The starting design is an 83-residue helical minibinder that lays its first and third helices against the strands and loops of its target, a biotin-binding protein from Alphaproteobacteria. All structures and binding effects described here are computed rather than measured.

The target sequence, which may be one domain of the protein: MTDIMIPNLGNEISEAEITEWLVGIGEEVEEGDVVLLISTTKTALEIEAPVSGKISQINFSEGDLVQIGDVVGQIE

The starting binder: SAAQAARNRRLRRKFYRPFKKAAVPFLEDKKARGLEPTDEEVARIVDRIIRKAGIRPGSSAYEAQMGFGQRLFAMFWKEIRNQ

Here is the predicted structure of the unmutated complex.
Amino acid sequence: MTDIMIPNLGNEISEAEITEWLVGIGEEVEEGDVVLLISTTKTALEIEAPVSGKISQINFSEGDLVQIGDVVGQIE
Amino acid sequence: SAAQAARNRRLRRKFYRPFKKAAVPFLEDKKARGLEPTDEEVARIVDRIIRKAGIRPGSSAYEAQMGFGQRLFAMFWKEIRNQ
């Protein structure tokens, strides 16, 4: 079981908005696949699957604000 | 419906790379020339990609991917212009 987490977003940026989920619960992913798009005041970021597996959990919806270190989903 | 939502999400995953592949060179050219991308230019590019995939204008899938493509171009422009 592996957490999908919000990484460091750069200097002075501690939160981001979830723009698009590209996967849903039950979908298979490979390590490196882009699974989530987030946006800050300065830039947009792609969040990649940290491991291969199946998406078992999604904790936030599109439009939600998230912070560095938040667990946004899980892969099993 | 839940099935329709799942299909549209899977389509977003499929279209992400084609949209990005089209967006980046277009937007980098705009930045290099000191120009702003227009909504009309973006819509034309996104439309061409969706139609090439066989998705007809007026369908739910078309409308969903047109919106997604427009949002992606805006997102990439925000990143590129700030580089």

Helix 1 brings positive charge to an acidic surface. Its Arg9 forms a salt bridge with target Glu27, Arg12 with target Glu20 and Glu62, Arg13 with target Glu27 and Asp33, and Lys20 with target Glu46. Among them, Tyr16 rests on the target's Leu22, Val34 and Leu37 and hydrogen-bonds to its Glu46. On helix 3, Phe68 lies against target Glu20 and Leu22, Arg71 pairs with target Glu20, and Met75 covers target Leu37 and Ala44. Farther along, the binder's Lys78 and Asn82 reach the target loop around Lys42.

The first mutant carries Phe76→His and Glu79→Ala, both on helix 3. Phe76 has no lasting contact with the target, and Glu79 only grazes target Thr43 and Ala44. For this mutant, we'd expect binding to be stronger than the starting design's, so it becomes the running best, on which further mutations are made. Ala79 settles against target Thr43, while His76 brushes target Ala44. Replacing a carboxylate with a small, helix-friendly side chain may ease the approach to an acidic protein, though either mutation could be responsible.

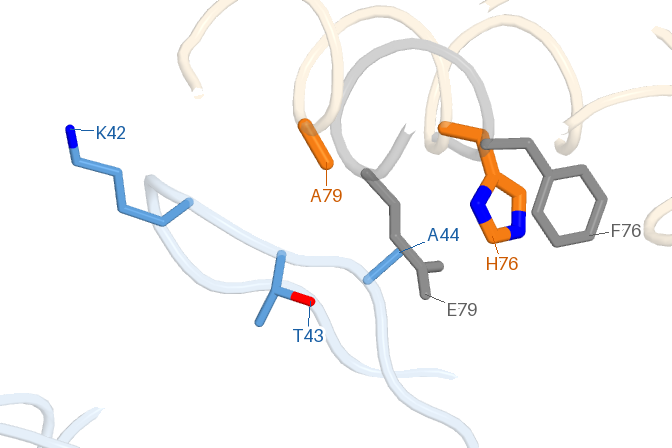
Glu79→Ala and Phe76→His beside target Lys42, Thr43 and Ala44, with old side chains in gray, new ones in orange and target residues in blue. These views use one predicted model apiece and draw its polar contacts as dashes; the text goes by what most predictions agree on, which may be fewer bonds.

Consider Met75→Arg, on helix 3, where the methionine lies across target Thr19, Leu37 and Ala44. Relative to the running best, predicted affinity is lowered, and Met75 stays. The arginine still touches target Thr19 and forms a salt bridge with target Glu20, but it leaves Leu37 and Ala44 behind. A new charge pair apparently does not repay the loss of nonpolar packing on that patch.

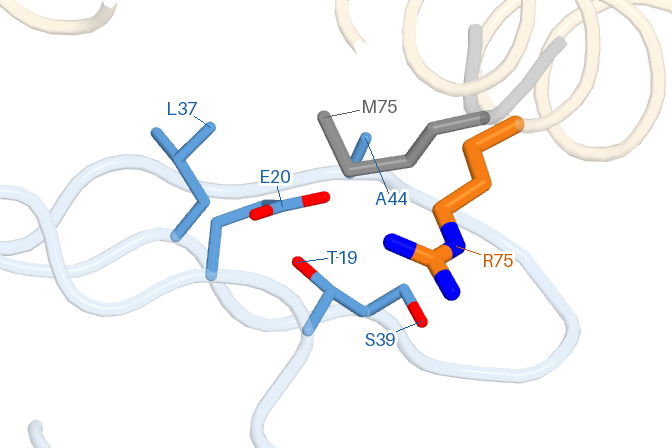
Met75→Arg with target Thr19, Glu20, Leu37, Ser39 and Ala44.

Arg9→Met changes a helix 1 residue that runs along target Leu22, Val23 and Gly24 and pairs with target Glu27. Adding this mutation should make binding weaker, according to the prediction, so it is dropped. Methionine holds on to target Leu22 and Val23 but loses Gly24 and the salt bridge. It can imitate the arginine's greasy stem, which suggests that the charged tip is what the interface misses.

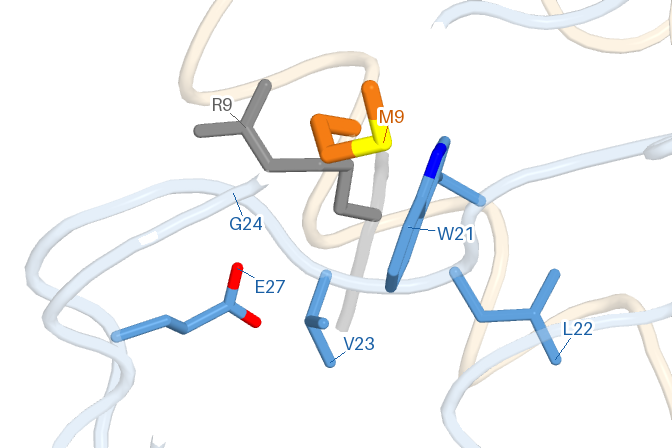
Arg9→Met with target Trp21, Leu22, Val23, Gly24 and Glu27.

Gln83→Asp alters the binder's final residue, which hydrogen-bonds to the backbone of target Lys42. Here's what the mutation does in the calculation: it lowers affinity, and Gln83 is retained. Aspartate finds no stable partner. Its side chain is shorter and lacks glutamine's hydrogen-bond donor, either of which could explain the lost hold on the loop.

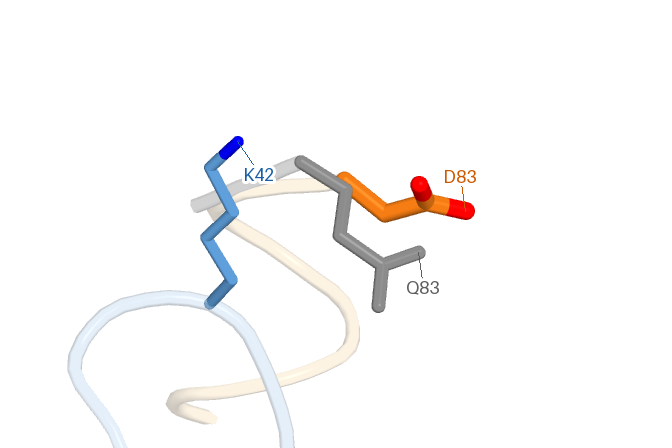
Gln83→Asp near target Lys42.

The next mutant combines Arg13→Ile on helix 1 with Leu72→Arg on helix 3. Arg13 hydrogen-bonds to the backbone of target Leu22, lies against Leu22 and Val23, and pairs with target Glu27, whereas Leu72 only skims target Leu37. In silico, the pair should lower affinity sharply, and neither is kept. Ile13 touches target Val23 and Asp33 without the hydrogen bond or salt bridge, and Arg72 pairs with target Glu20. Losing Arg13's polar contacts is a likely cause, although a cost from Arg72 cannot be excluded.

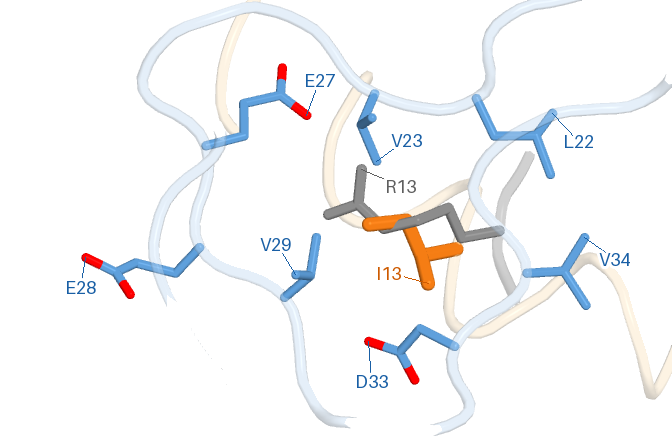
Arg13→Ile among target residues including Leu22, Val23, Glu27 and Asp33.

Lys20→Asn replaces the helix 1 lysine that forms a salt bridge with target Glu46. For this mutant, we'd expect binding to be far weaker than the running best's, so Lys20 remains. The binder can no longer be placed reliably on the target, leaving no new contacts to interpret. Asparagine is short and neutral, and presumably cannot replace a charge pair that helps hold this part of the helix in position.

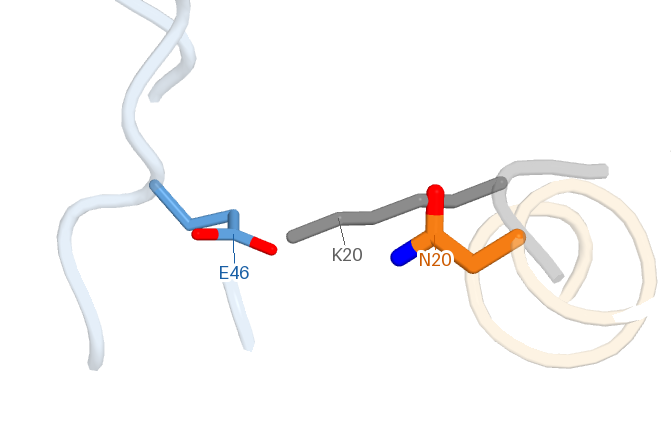
Lys20→Asn near target Glu46, with the mutant laid onto the earlier design's pose.

Now consider Pro25→Glu, at a helix 1 position with no persistent target contact. Computed affinity is lowered relative to the running best, and the proline stays. Glu25 does not engage the target either. Elsewhere, binder Arg12 and Arg13 gain salt bridges, but Arg13 loses its hydrogen bond to the backbone of target Leu22, and binder Ala79 leaves target Thr43. The contacts give no clear explanation. Prolines often bend helices, and this one may help set the binder's shape.

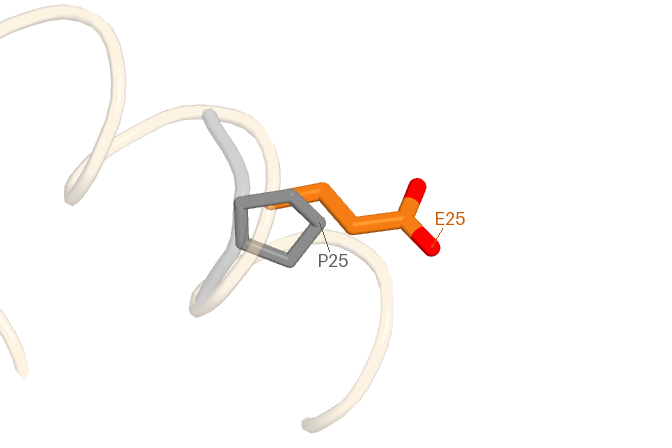
Pro25→Glu, with the old binder laid onto the new pose and no target residue close enough to draw.

Arg13→Tyr puts an aromatic ring in place of the arginine that engages target Leu22, Val23 and Glu27. Adding it to the binder is predicted to make binding much weaker, and it is set aside. No trustworthy bound arrangement emerges. Because this mutation comes alone, the loss can be assigned to position 13. Tyrosine offers bulk and a hydroxyl group, but probably cannot stand in for a flexible, positive side chain that reaches both a carboxylate and the target backbone.

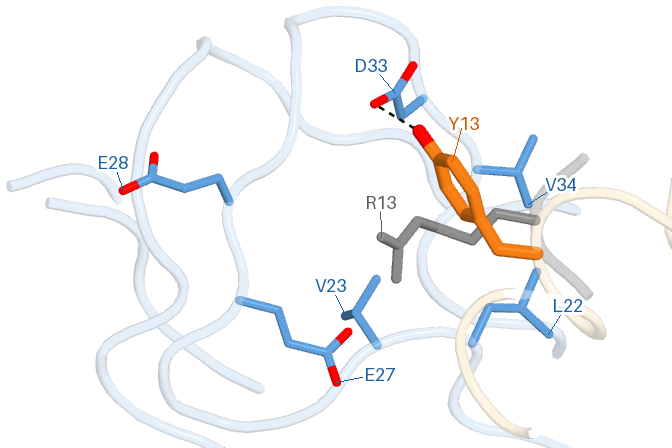
Arg13→Tyr with target Leu22, Val23, Glu27, Glu28, Asp33 and Val34.

Arg71→Leu and Ala79→Thr arrive together on helix 3, where Arg71 pairs with target Glu20 and Ala79 rests on target Thr43. Their modelled effect is to lower affinity, so the running best is unchanged. Leu71 leans on target Thr19, and Thr79 hydrogen-bonds to target Thr43 and the backbone of Ala44. Binder Lys78 and Asn82 also gain contacts with the neighboring target loop. The lost salt bridge may outweigh all these additions, but the two mutations are not tested separately.

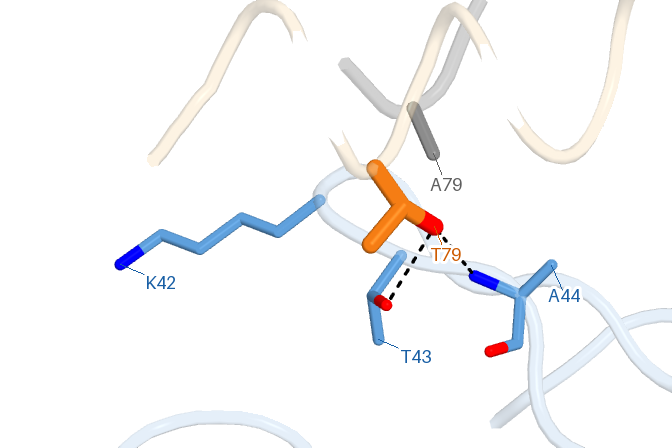
Ala79→Thr beside target Lys42, Thr43 and Ala44.

Another helix 3 mutant joins Arg71→Met with Asn82→Ser. Arg71 again starts out paired with target Glu20, while Asn82 makes only glancing contact with target Thr41 and Lys42. In silico, these mutations should greatly lower affinity, and both are discarded. The binder's placement is too uncertain to read contacts from. Both mutants that remove Arg71's charge fare worse, which points toward its salt bridge, with the caution that each carries a second change.

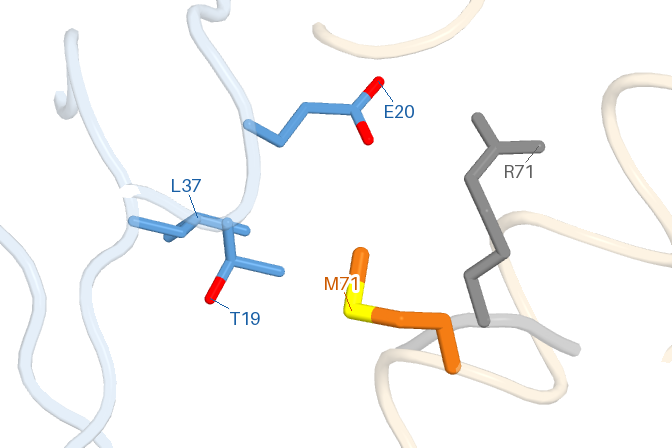
Arg71→Met with target Thr19, Glu20 and Leu37.

On helix 1, Arg7→Glu is paired with Arg12→Met. Arg7 has no regular partner on the target, while Arg12 forms a salt bridge with target Glu20 and touches target Leu22. For this mutant, we'd expect stronger binding than the running best's, and both mutations are carried forward. Met12 packs against target Glu20 and Leu22, and Glu7 stays out of the interface. Since binder Arg71 already pairs with Glu20, nonpolar packing may be worth more here than another positive charge. Glu7 could also steady a helix crowded with arginines, so the credit cannot be assigned to either alone.

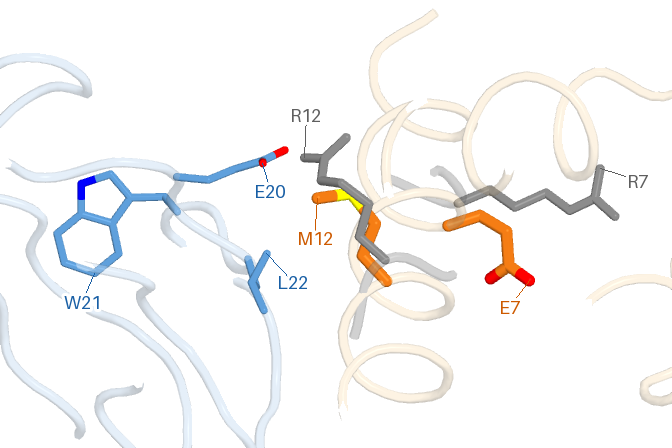
Arg12→Met and Arg7→Glu, shown with target Glu20, Trp21 and Leu22.

Consider next Phe15→Leu, at a helix 1 position that makes no sustained contact with the target. Predicted affinity is raised, and this mutant becomes the running best. Leu15 also stays off the target. Elsewhere, binder His76 now rests on target Ala44, while binder Arg13 loses a recently gained hydrogen bond to the backbone of target Glu28. The effect is presumably indirect, perhaps through the way a smaller hydrophobic side chain lets the helices fit together.

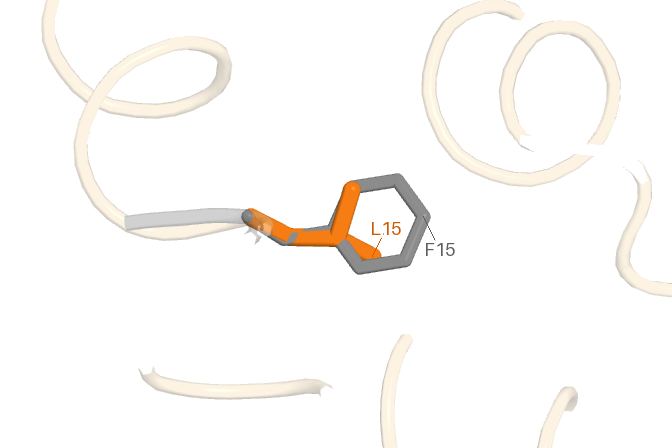
Phe15→Leu, with no target residue near enough to show.

Lys21→Ala on helix 1 and Arg56→Lys in a binder loop change two residues that lack steady partners on the target. Adding them is expected to make binding about the same, and they are not carried forward. Neither replacement picks up a contact, which fits the idea that these positions lie outside the interface and tolerate some change.

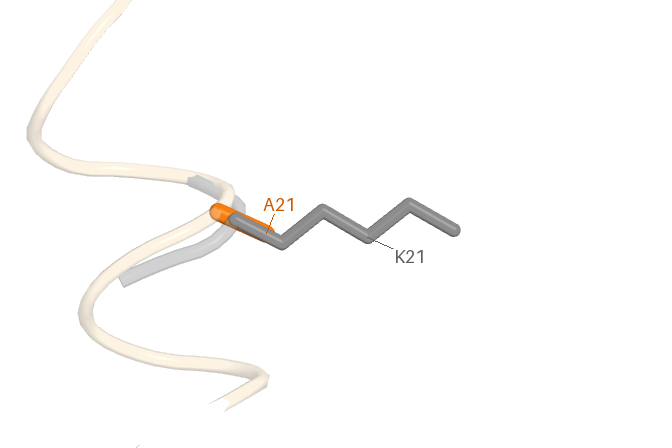
Lys21→Ala, with no target residue within drawing distance.

Gln83→Phe returns to the terminal glutamine and its hydrogen bond to the backbone of target Lys42. Here's what it does to the binder: it lowers computed affinity, so the glutamine stays. The ring finds no settled place on the target, and binder Asn82 loses its own hydrogen bond to the backbone of target Thr41. Aspartate and phenylalanine are very different, yet neither has a side-chain donor, which suggests that glutamine's amide is the useful feature.

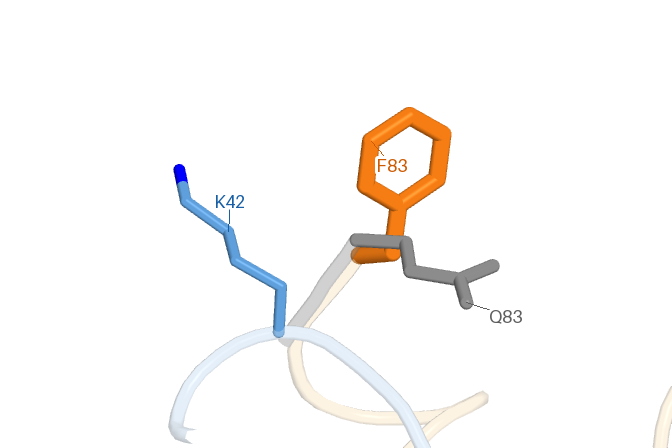
Gln83→Phe near target Lys42.

Ala79→Asp places a carboxylate on helix 3 where alanine now touches target Thr43 and Ala44. In silico, it should leave affinity essentially unaltered, and Ala79 is kept. Asp79 sits against target Thr43 and hydrogen-bonds to it and to the backbone of Ala44. Meanwhile, binder Met12, Phe68 and Met75 lose contact with target Leu22, Leu37 and Thr19, respectively, so gains and losses may cancel. A negative charge seems tolerable here, which cautions against crediting the first mutant's gain simply to removing Glu79's charge.

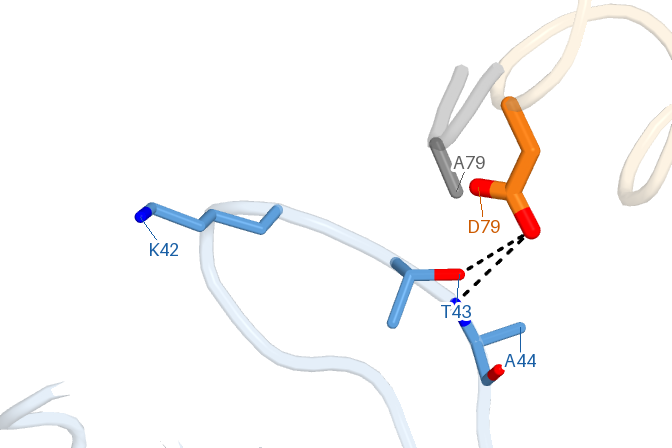
Ala79→Asp beside target Lys42, Thr43 and Ala44.

Ala6→Leu and Arg13→Leu put two leucines on helix 1. Ala6 just reaches target Glu27, and Arg13 still engages target Leu22, Val23 and Glu27. For this mutant, we'd expect far weaker binding than the running best's, and neither mutation is retained. The calculation yields no dependable complex. The part played by Leu6 is unknown, but isoleucine, tyrosine and leucine at position 13 all accompany large predicted losses, consistent with a need for arginine's charge and hydrogen bonding.

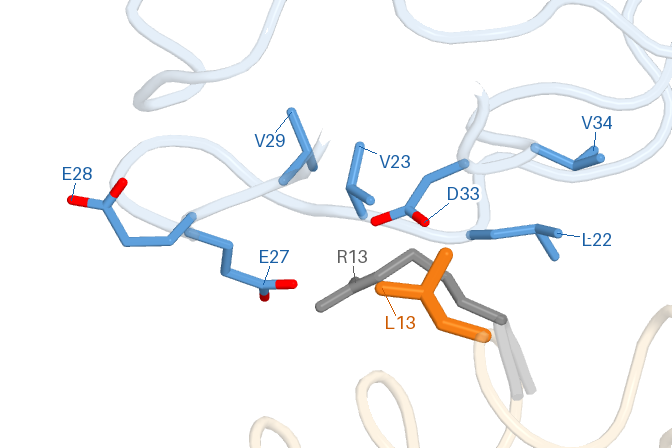
Arg13→Leu among target residues including Leu22, Val23, Glu27 and Glu28.

Consider Leu72→Val, on helix 3, where the leucine at this stage has no consistent target contact. Relative to the running best, modelled affinity is raised, and the mutation is kept. Val72 does not engage the target itself, but binder Arg9 now packs against target Glu27, and binder Arg13 regains its hydrogen bond to the backbone of target Glu28. The smaller side chain may let the helices seat a little differently, though no direct contact explains the gain.

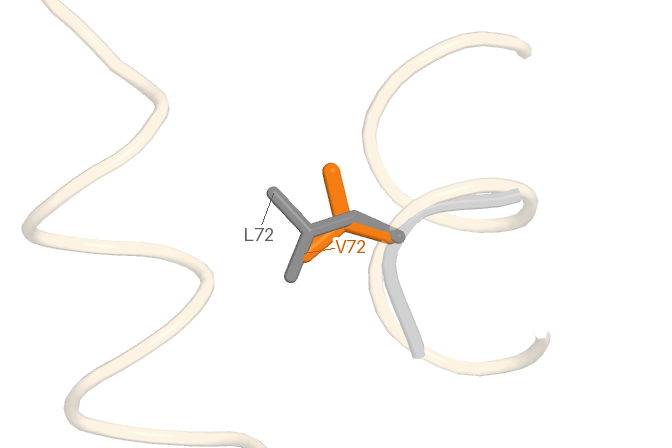
Leu72→Val, with no target residue close enough to appear.

This mutant is the best design overall. It carries Arg7→Glu, Arg12→Met, Phe15→Leu, Leu72→Val, Phe76→His and Glu79→Ala, and it is predicted to bind far more strongly than the starting design, through a confidently modelled interface.

Its sequence: SAAQAAENRRLMRKLYRPFKKAAVPFLEDKKARGLEPTDEEVARIVDRIIRKAGIRPGSSAYEAQMGFGQRVFAMHWKAIRNQ

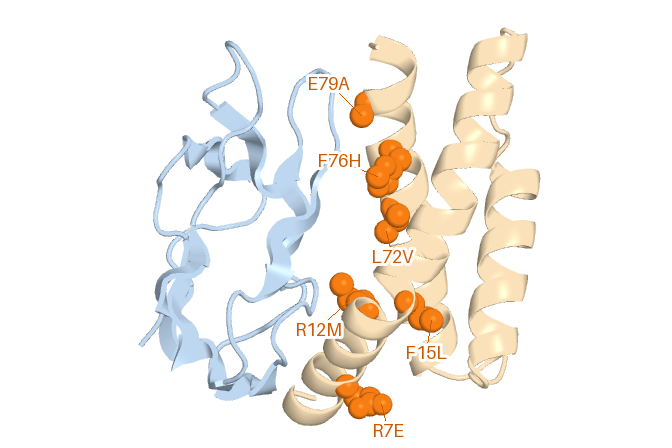
The whole final complex, with the target in pale blue, the binder in pale orange and the side chains that differ from the start as orange spheres.

Against this target, the predictions favor long, positive side chains placed where they meet particular glutamates. The clearest cases are binder Arg13, which pairs with target Glu27 and grips the nearby backbone, and binder Lys20, which pairs with target Glu46. Arg9 opposite target Glu27 is also favored, as is Arg71 opposite target Glu20, though the evidence there comes from double mutants. In the final complex, binder Arg17 adds an untested salt bridge to target Glu48. Extra positive charge is not favored for its own sake: both mutants that bring another arginine to target Glu20 fare worse, and the best design has methionine at position 12.

Between the charges, the favored design covers the target's Leu22, Val34, Leu37 and Ala44 with nonpolar and aromatic side chains, chiefly the binder's Met12, Tyr16, Phe68 and Met75. By the target loop spanning Thr41 to Thr43, the predictions accept alanine or aspartate at binder position 79 and prefer glutamine's amide at 83. Away from direct contact, they favor the smaller hydrophobic residues leucine at 15 and valine at 72, and keeping Pro25. The changes to avoid are neutralizing the binder's key salt bridges, trading Met75's packing for a charge, and removing the hydrogen-bond donor from the end of the chain.